Substitutions in a nanobody against a Rhodobacterales aldolase

The target was an aldolase from Rhodobacterales, with the sequence: MTTFDEREAAFESKFAHDEKMQFIARMRRNRFMAVWASALKGETVEEAREYGKELVRTDLQNVSEDDVVEAVKGYLGDLADEAKIREKMVELLVEAKEQVMAEAEV

The starting nanobody, numbered sequentially along its chain, was: EVQLVESGGGLVQPGRSLTLSCAASGSTVSRYLMGWYRQAPGKQRELVAAIVFDIILYADSVKGRFTISRDNAKNSIYLQMNSLRPEDTALYYCARRRTFDSEDAYWGQGTQVTVSS

All structures and changes in binding were computed by a model that assessed each variant's interface, and none was measured.

The first mutant carried Y32R in the binder's CDR1. The model could not place the starting nanobody reliably on the target, so Y32 had no known partners. The mutant ranked worse. Its placement was also uncertain, leaving no contacts to explain the difference, and the starting nanobody remained the parent sequence.

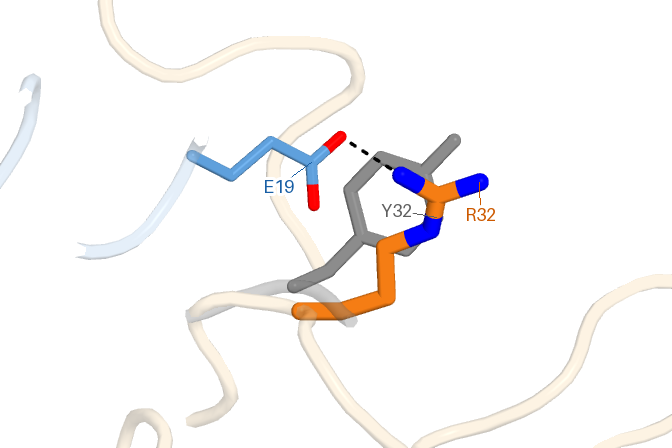
Y32R is shown near target E19, with the old binder laid onto the new pose, the old side chain in gray, the new one in orange and the target in blue. In every panel, a dashed line is a polar contact in that particular model; the text counts only contacts that most of the models share.

D101Y exchanged an acidic CDR3 residue, likewise without assignable contacts, for an aromatic one. The predicted effect was negative. The complex was still too poorly defined to suggest a reason, and D101 was kept.

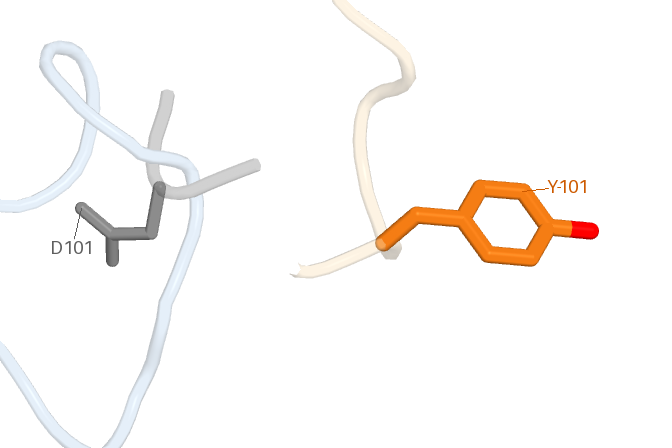
D101Y is shown with the old binder laid onto the new pose and no target residue close enough to draw.

R31Y replaced a positively charged CDR1 residue, whose partners were also unknown, with a neutral ring. By the model, this mutant was less likely to bind. No dependable binding arrangement emerged to account for that, and the substitution was dropped.

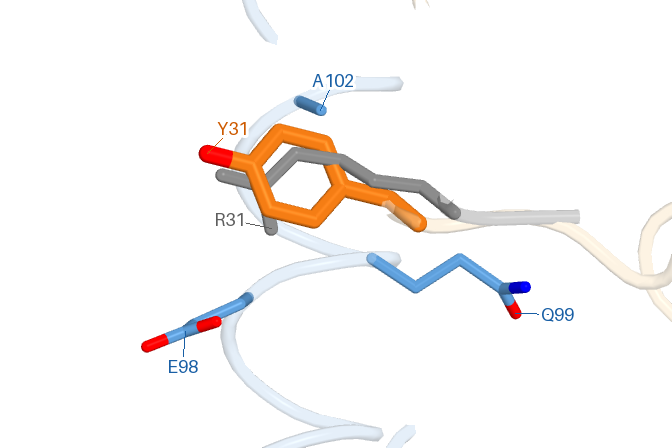
Binder substitution R31Y is shown with target E98, Q99 and A102.

In CDR2, F53I put a smaller, branched side chain in place of a phenylalanine with no established contacts. The mutant ranked far better and became the parent sequence. The nanobody now took up a definite position, with I53 against F32 and E95 on the target's helices. Isoleucine plausibly suited the aromatic ring and the nonpolar stem of the glutamate, but without a reliable earlier structure, the contacts could not explain its advantage over phenylalanine.

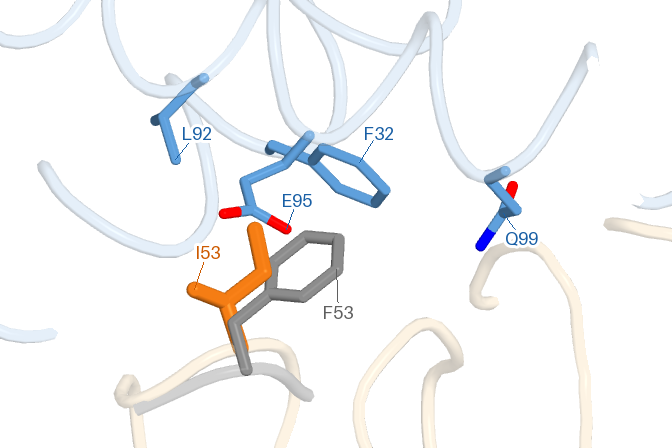
F53I is shown with target F32, L92, E95 and Q99.

A50T enlarged a CDR2 alanine that only grazed target V45. The substitution was predicted to destabilize the complex and was not retained. Threonine made no more of the contact with V45. Elsewhere, binder R31 and D54 formed salt bridges with target E98 and K88, respectively, but D54 also approached the like charge of target E91. Binder V52 lost its contact with target V35, and binder Y58 its backbone hydrogen bond with V45. These costs may have outweighed the new ion pairs.

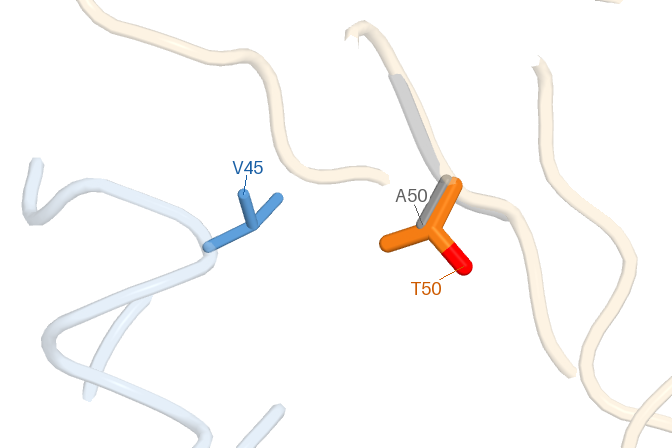
A50T is shown beside target V45.

A50L placed a larger, wholly nonpolar residue at the same position, where alanine lay just within reach of target V45. It was expected to reduce affinity. Leucine did rest against V45, but binder Y32 parted from target Q99 and binder V52 from target V35. Together with A50T, this suggested that extra bulk here disturbed the fit elsewhere, whatever its polarity. Alanine stayed.

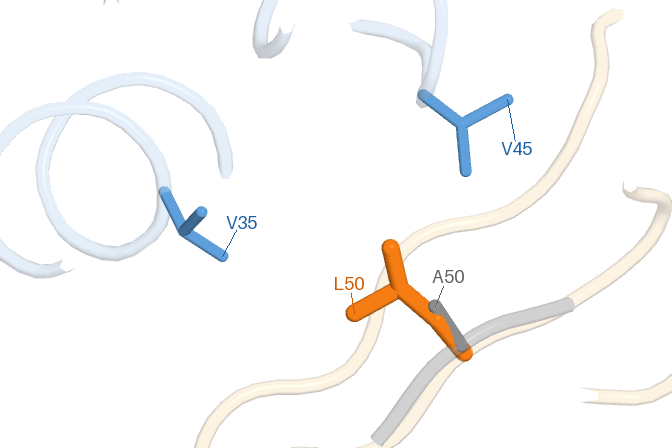
A50L is shown with target V35 and V45.

Y32L removed the CDR1 tyrosine that lay against target Q99 in the parent sequence. The predicted effect was strongly negative, and Y32 was kept. The model could no longer settle on a position for the nanobody. Leucine, shorter and without a hydroxyl group, was probably a poor replacement for a flat ring on this polar stretch of helix.

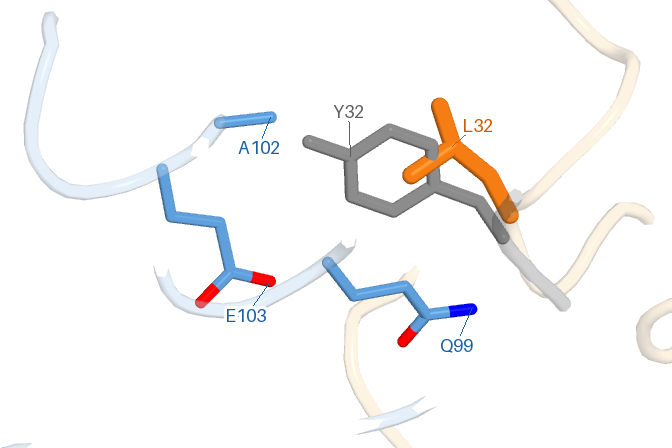
Y32L is shown with target Q99, A102 and E103.

D101L altered the CDR3 aspartate that pressed against target R31 and R49 and formed salt bridges with both. The model judged the mutant far less likely to bind and gave it no reliable placement. Leucine is close to aspartate in shape but cannot pair with arginine, so the lost negative charge was the likely cause. The earlier result for D101Y was consistent with this, and the aspartate remained.

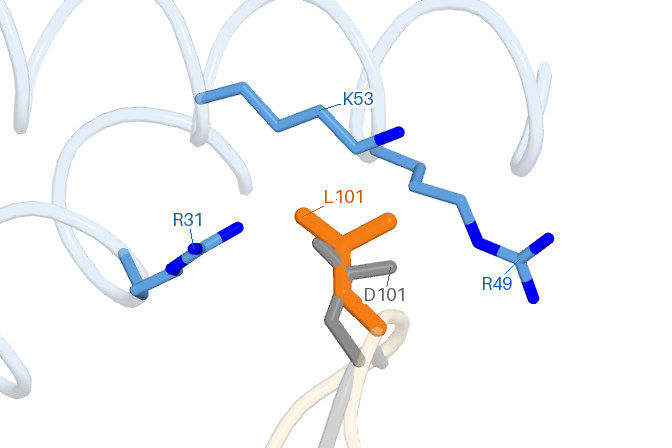
D101L is shown with target R31, R49 and K53, with the mutant laid onto the earlier design's pose.

L57R changed a CDR2 leucine nestled among target V35, A39 and V45. This mutant ranked far worse and was set aside. Its binding arrangement became uncertain, presumably because those small hydrophobic residues offered nothing to compensate for stripping water from a long, charged side chain.

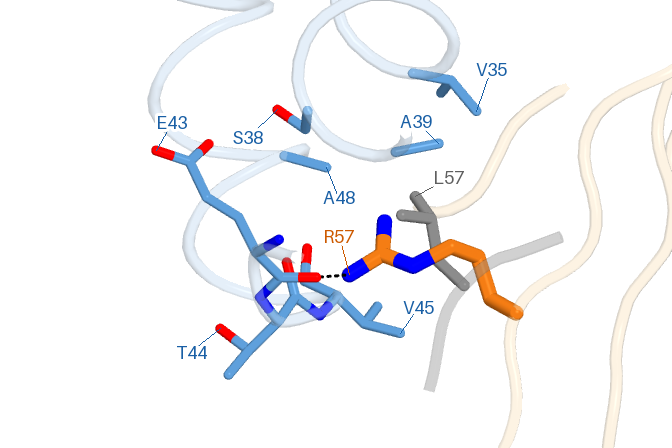
L57R is shown among target residues including V35, S38, A39, V45 and A48.

The double mutant R98A/F100L altered CDR3. Binder R98 had touched target R28, Q99 and E103, with a backbone hydrogen bond to Q99 and a salt bridge to E103, while its positive charge lay near that of R28. Binder F100 had rested on target V35, A48 and R49. The pair was predicted to stabilize the complex, and both substitutions entered the parent sequence.

A98 gave up the salt bridge but preserved the R28 contact and the backbone hydrogen bond, while L100 met the same residues as phenylalanine had. Binder Y32 gained contact with target E103, and binder V52 lost contact with target V35. Relief of charge repulsion, an easier fit at position 100, or both could have contributed, since neither substitution was tested alone.

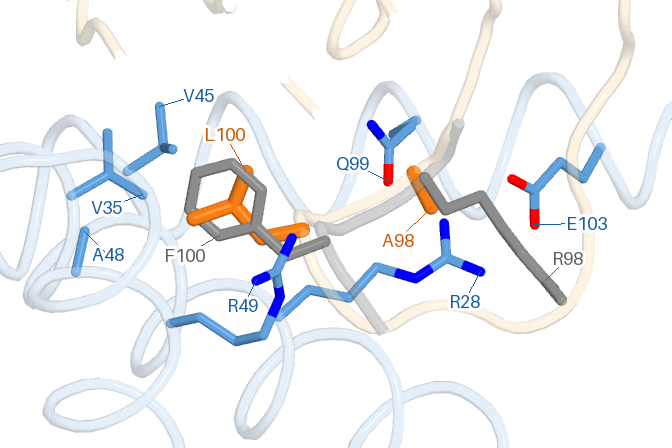
R98A/F100L is shown with target R28, V35, V45, A48, R49, Q99 and E103.

Y58K replaced a CDR2 tyrosine joined to target V45 by a hydrogen bond between their backbones. A large reduction in affinity was predicted, so tyrosine stayed. Lysine preserved that bond, although binder Y32 lost its contact with target E103. These changes hardly explained the size of the effect. The ring may have supported the nanobody's own structure around CDR2.

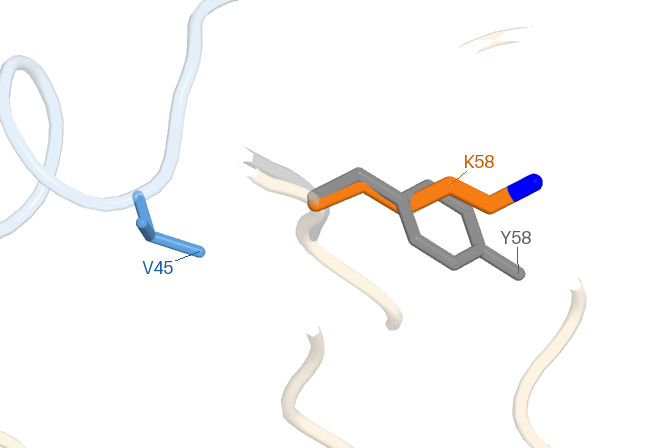
Y58K is shown beside target V45.

L100Y introduced a hydroxyl-bearing ring where the CDR3 leucine met target V35, A48 and R49. It was predicted to destabilize the complex severely, and L100 was retained. The nanobody no longer had a well-defined position. Because phenylalanine had been accommodated here earlier, the ring alone was an unlikely cause. The hydroxyl may have made the side chain too long or too polar for the site.

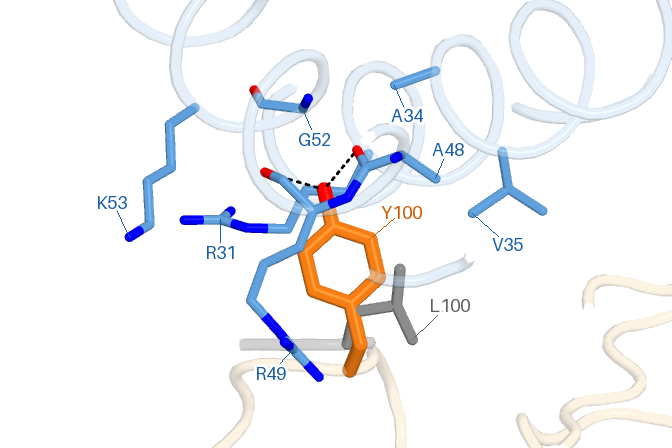
L100Y is shown among target residues including R31, V35, A48 and R49.

I53F returned the starting residue to the CDR2 position where isoleucine touched target F32 and E95. The predicted effect was positive, and the mutant became the parent sequence. F53 kept both partners and also reached target L92, while binder T99 came against target F32. The larger ring probably covered this hydrophobic patch more fully. Isoleucine had been strongly preferred before R98A/F100L, so the preference at position 53 evidently depended on the sequence of CDR3.

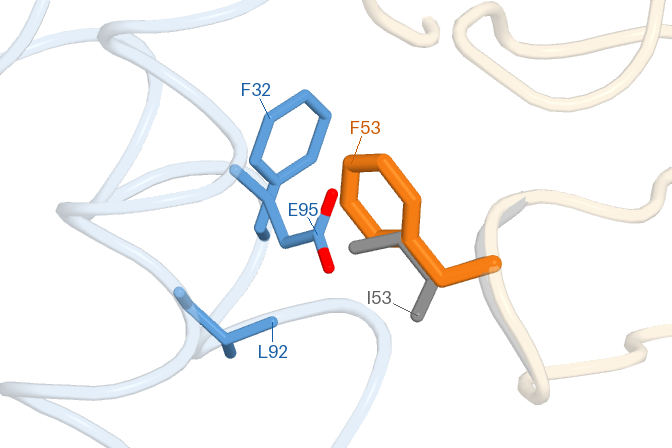
I53F is shown with target F32, L92 and E95.

Y32R was then tested in this background, where the CDR1 tyrosine lay along target Q99 and E103. The mutant ranked worse, leaving the parent sequence unchanged. Arginine touched Q99 but formed no salt bridge with E103, despite their opposite charges. Binder A98 also lost its backbone hydrogen bond to target Q99, and binder T99 its contact with target F32. As with Y32L, the result suggested that the tyrosine ring helped to seat the binding loops.

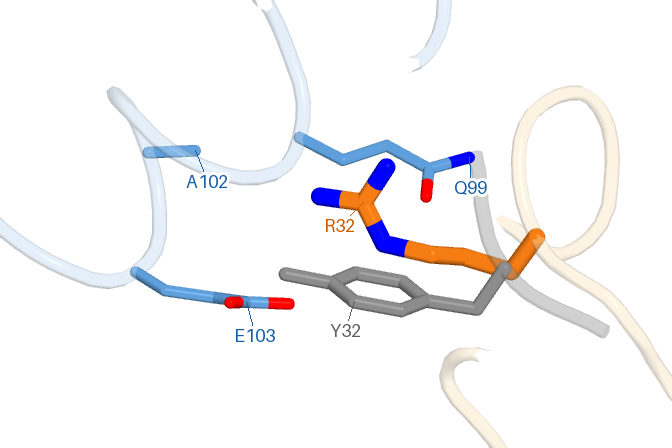
Y32R is shown with target Q99, A102 and E103.

R31L replaced the binder's CDR1 arginine, which leaned on target E98 and Q99 and made a backbone hydrogen bond to Q99. The substitution was expected to enhance affinity and was carried forward. Leucine maintained all these interactions, and the neighboring Y32 gained a hydrogen bond to target E103. The arginine had formed no salt bridge with the target in the parent sequence, so a compact, less flexible side chain may have supplied the same packing more economically. R31Y had not helped, although it was bulkier and was tested in a different background.

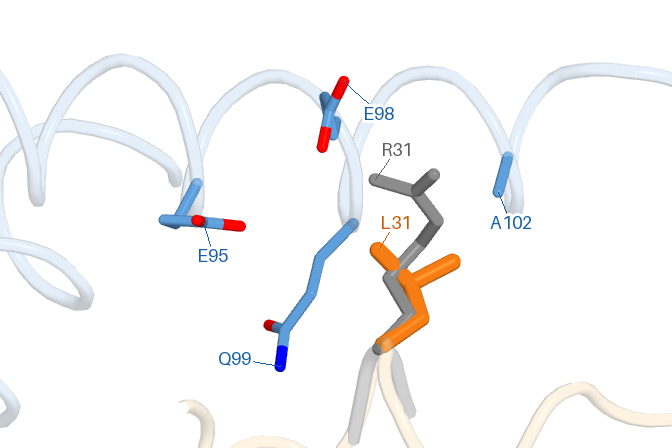
Binder substitution R31L is shown with target E95, E98, Q99 and A102.

L33A shortened a CDR1 leucine that only brushed target Q99. By the model, the mutant was less likely to bind, and leucine was kept. Alanine had no consistent contact with the target. The hydrogen bond from binder Y32 to target E103 disappeared, as did the contacts of binder L57 with target S38 and binder L100 with target A48. Losses spread across the loops suggested that L33 supported the binding surface from within.

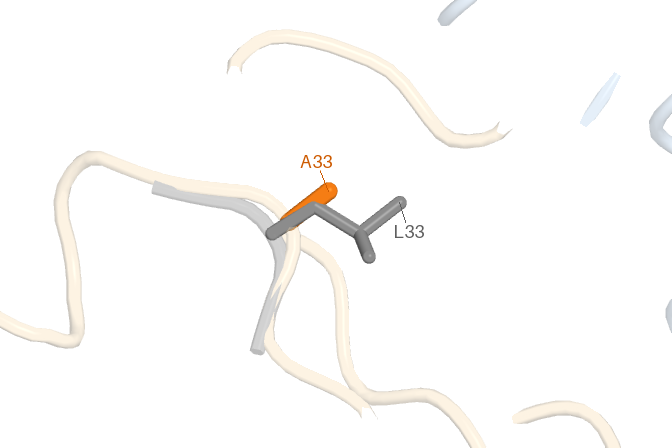
L33A is shown with no target residue close enough to draw.

The best design overall differed from the starting nanobody by R31L/R98A/F100L. It ranked far better than the start, and its interface was predicted with confidence. Its sequence was: EVQLVESGGGLVQPGRSLTLSCAASGSTVSLYLMGWYRQAPGKQRELVAAIVFDIILYADSVKGRFTISRDNAKNSIYLQMNSLRPEDTALYYCARRATLDSEDAYWGQGTQVTVSS

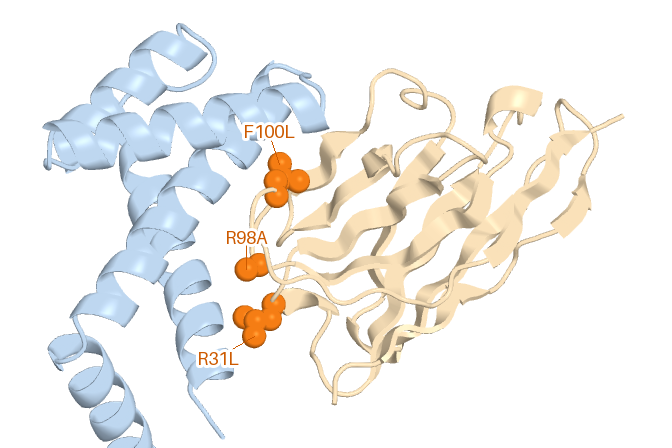
The whole final complex is shown with the target in pale blue, the binder in pale orange and the side chains that differ from the start as orange spheres.

Taken together, the predictions favored a binder that covered the target's helices with hydrophobic side chains of suitable size. Binder L57 lay on target V35, S38, A39 and V45, and binder L100 on target V35, A48 and R49. With the final CDR3, phenylalanine was preferred at binder position 53, against target F32, L92 and E95. Binder L47, V52, I55 and T99 extended this surface, although they were never varied.

Among the polar and charged parts of the site, the model favored an acidic residue at binder position 101 to pair with target R31 and R49, tyrosine at position 32 against target Q99 and E103, and leucine at position 31 beside target E98 and Q99. A small, neutral residue at binder position 98, near target R28, was favored in combination with L100. Backbone hydrogen bonds tied binder L31 and A98 to target Q99, and binder Y58 to target V45.

The predictions argued against putting a positive charge at binder position 57, placing tyrosine at position 100, removing the charge of D101 or replacing Y32 with leucine or arginine. They also favored keeping the binder's small A50, bulky L33 and aromatic Y58, whose side chains made little direct contact with the target but appeared to hold the rest of the interface in place.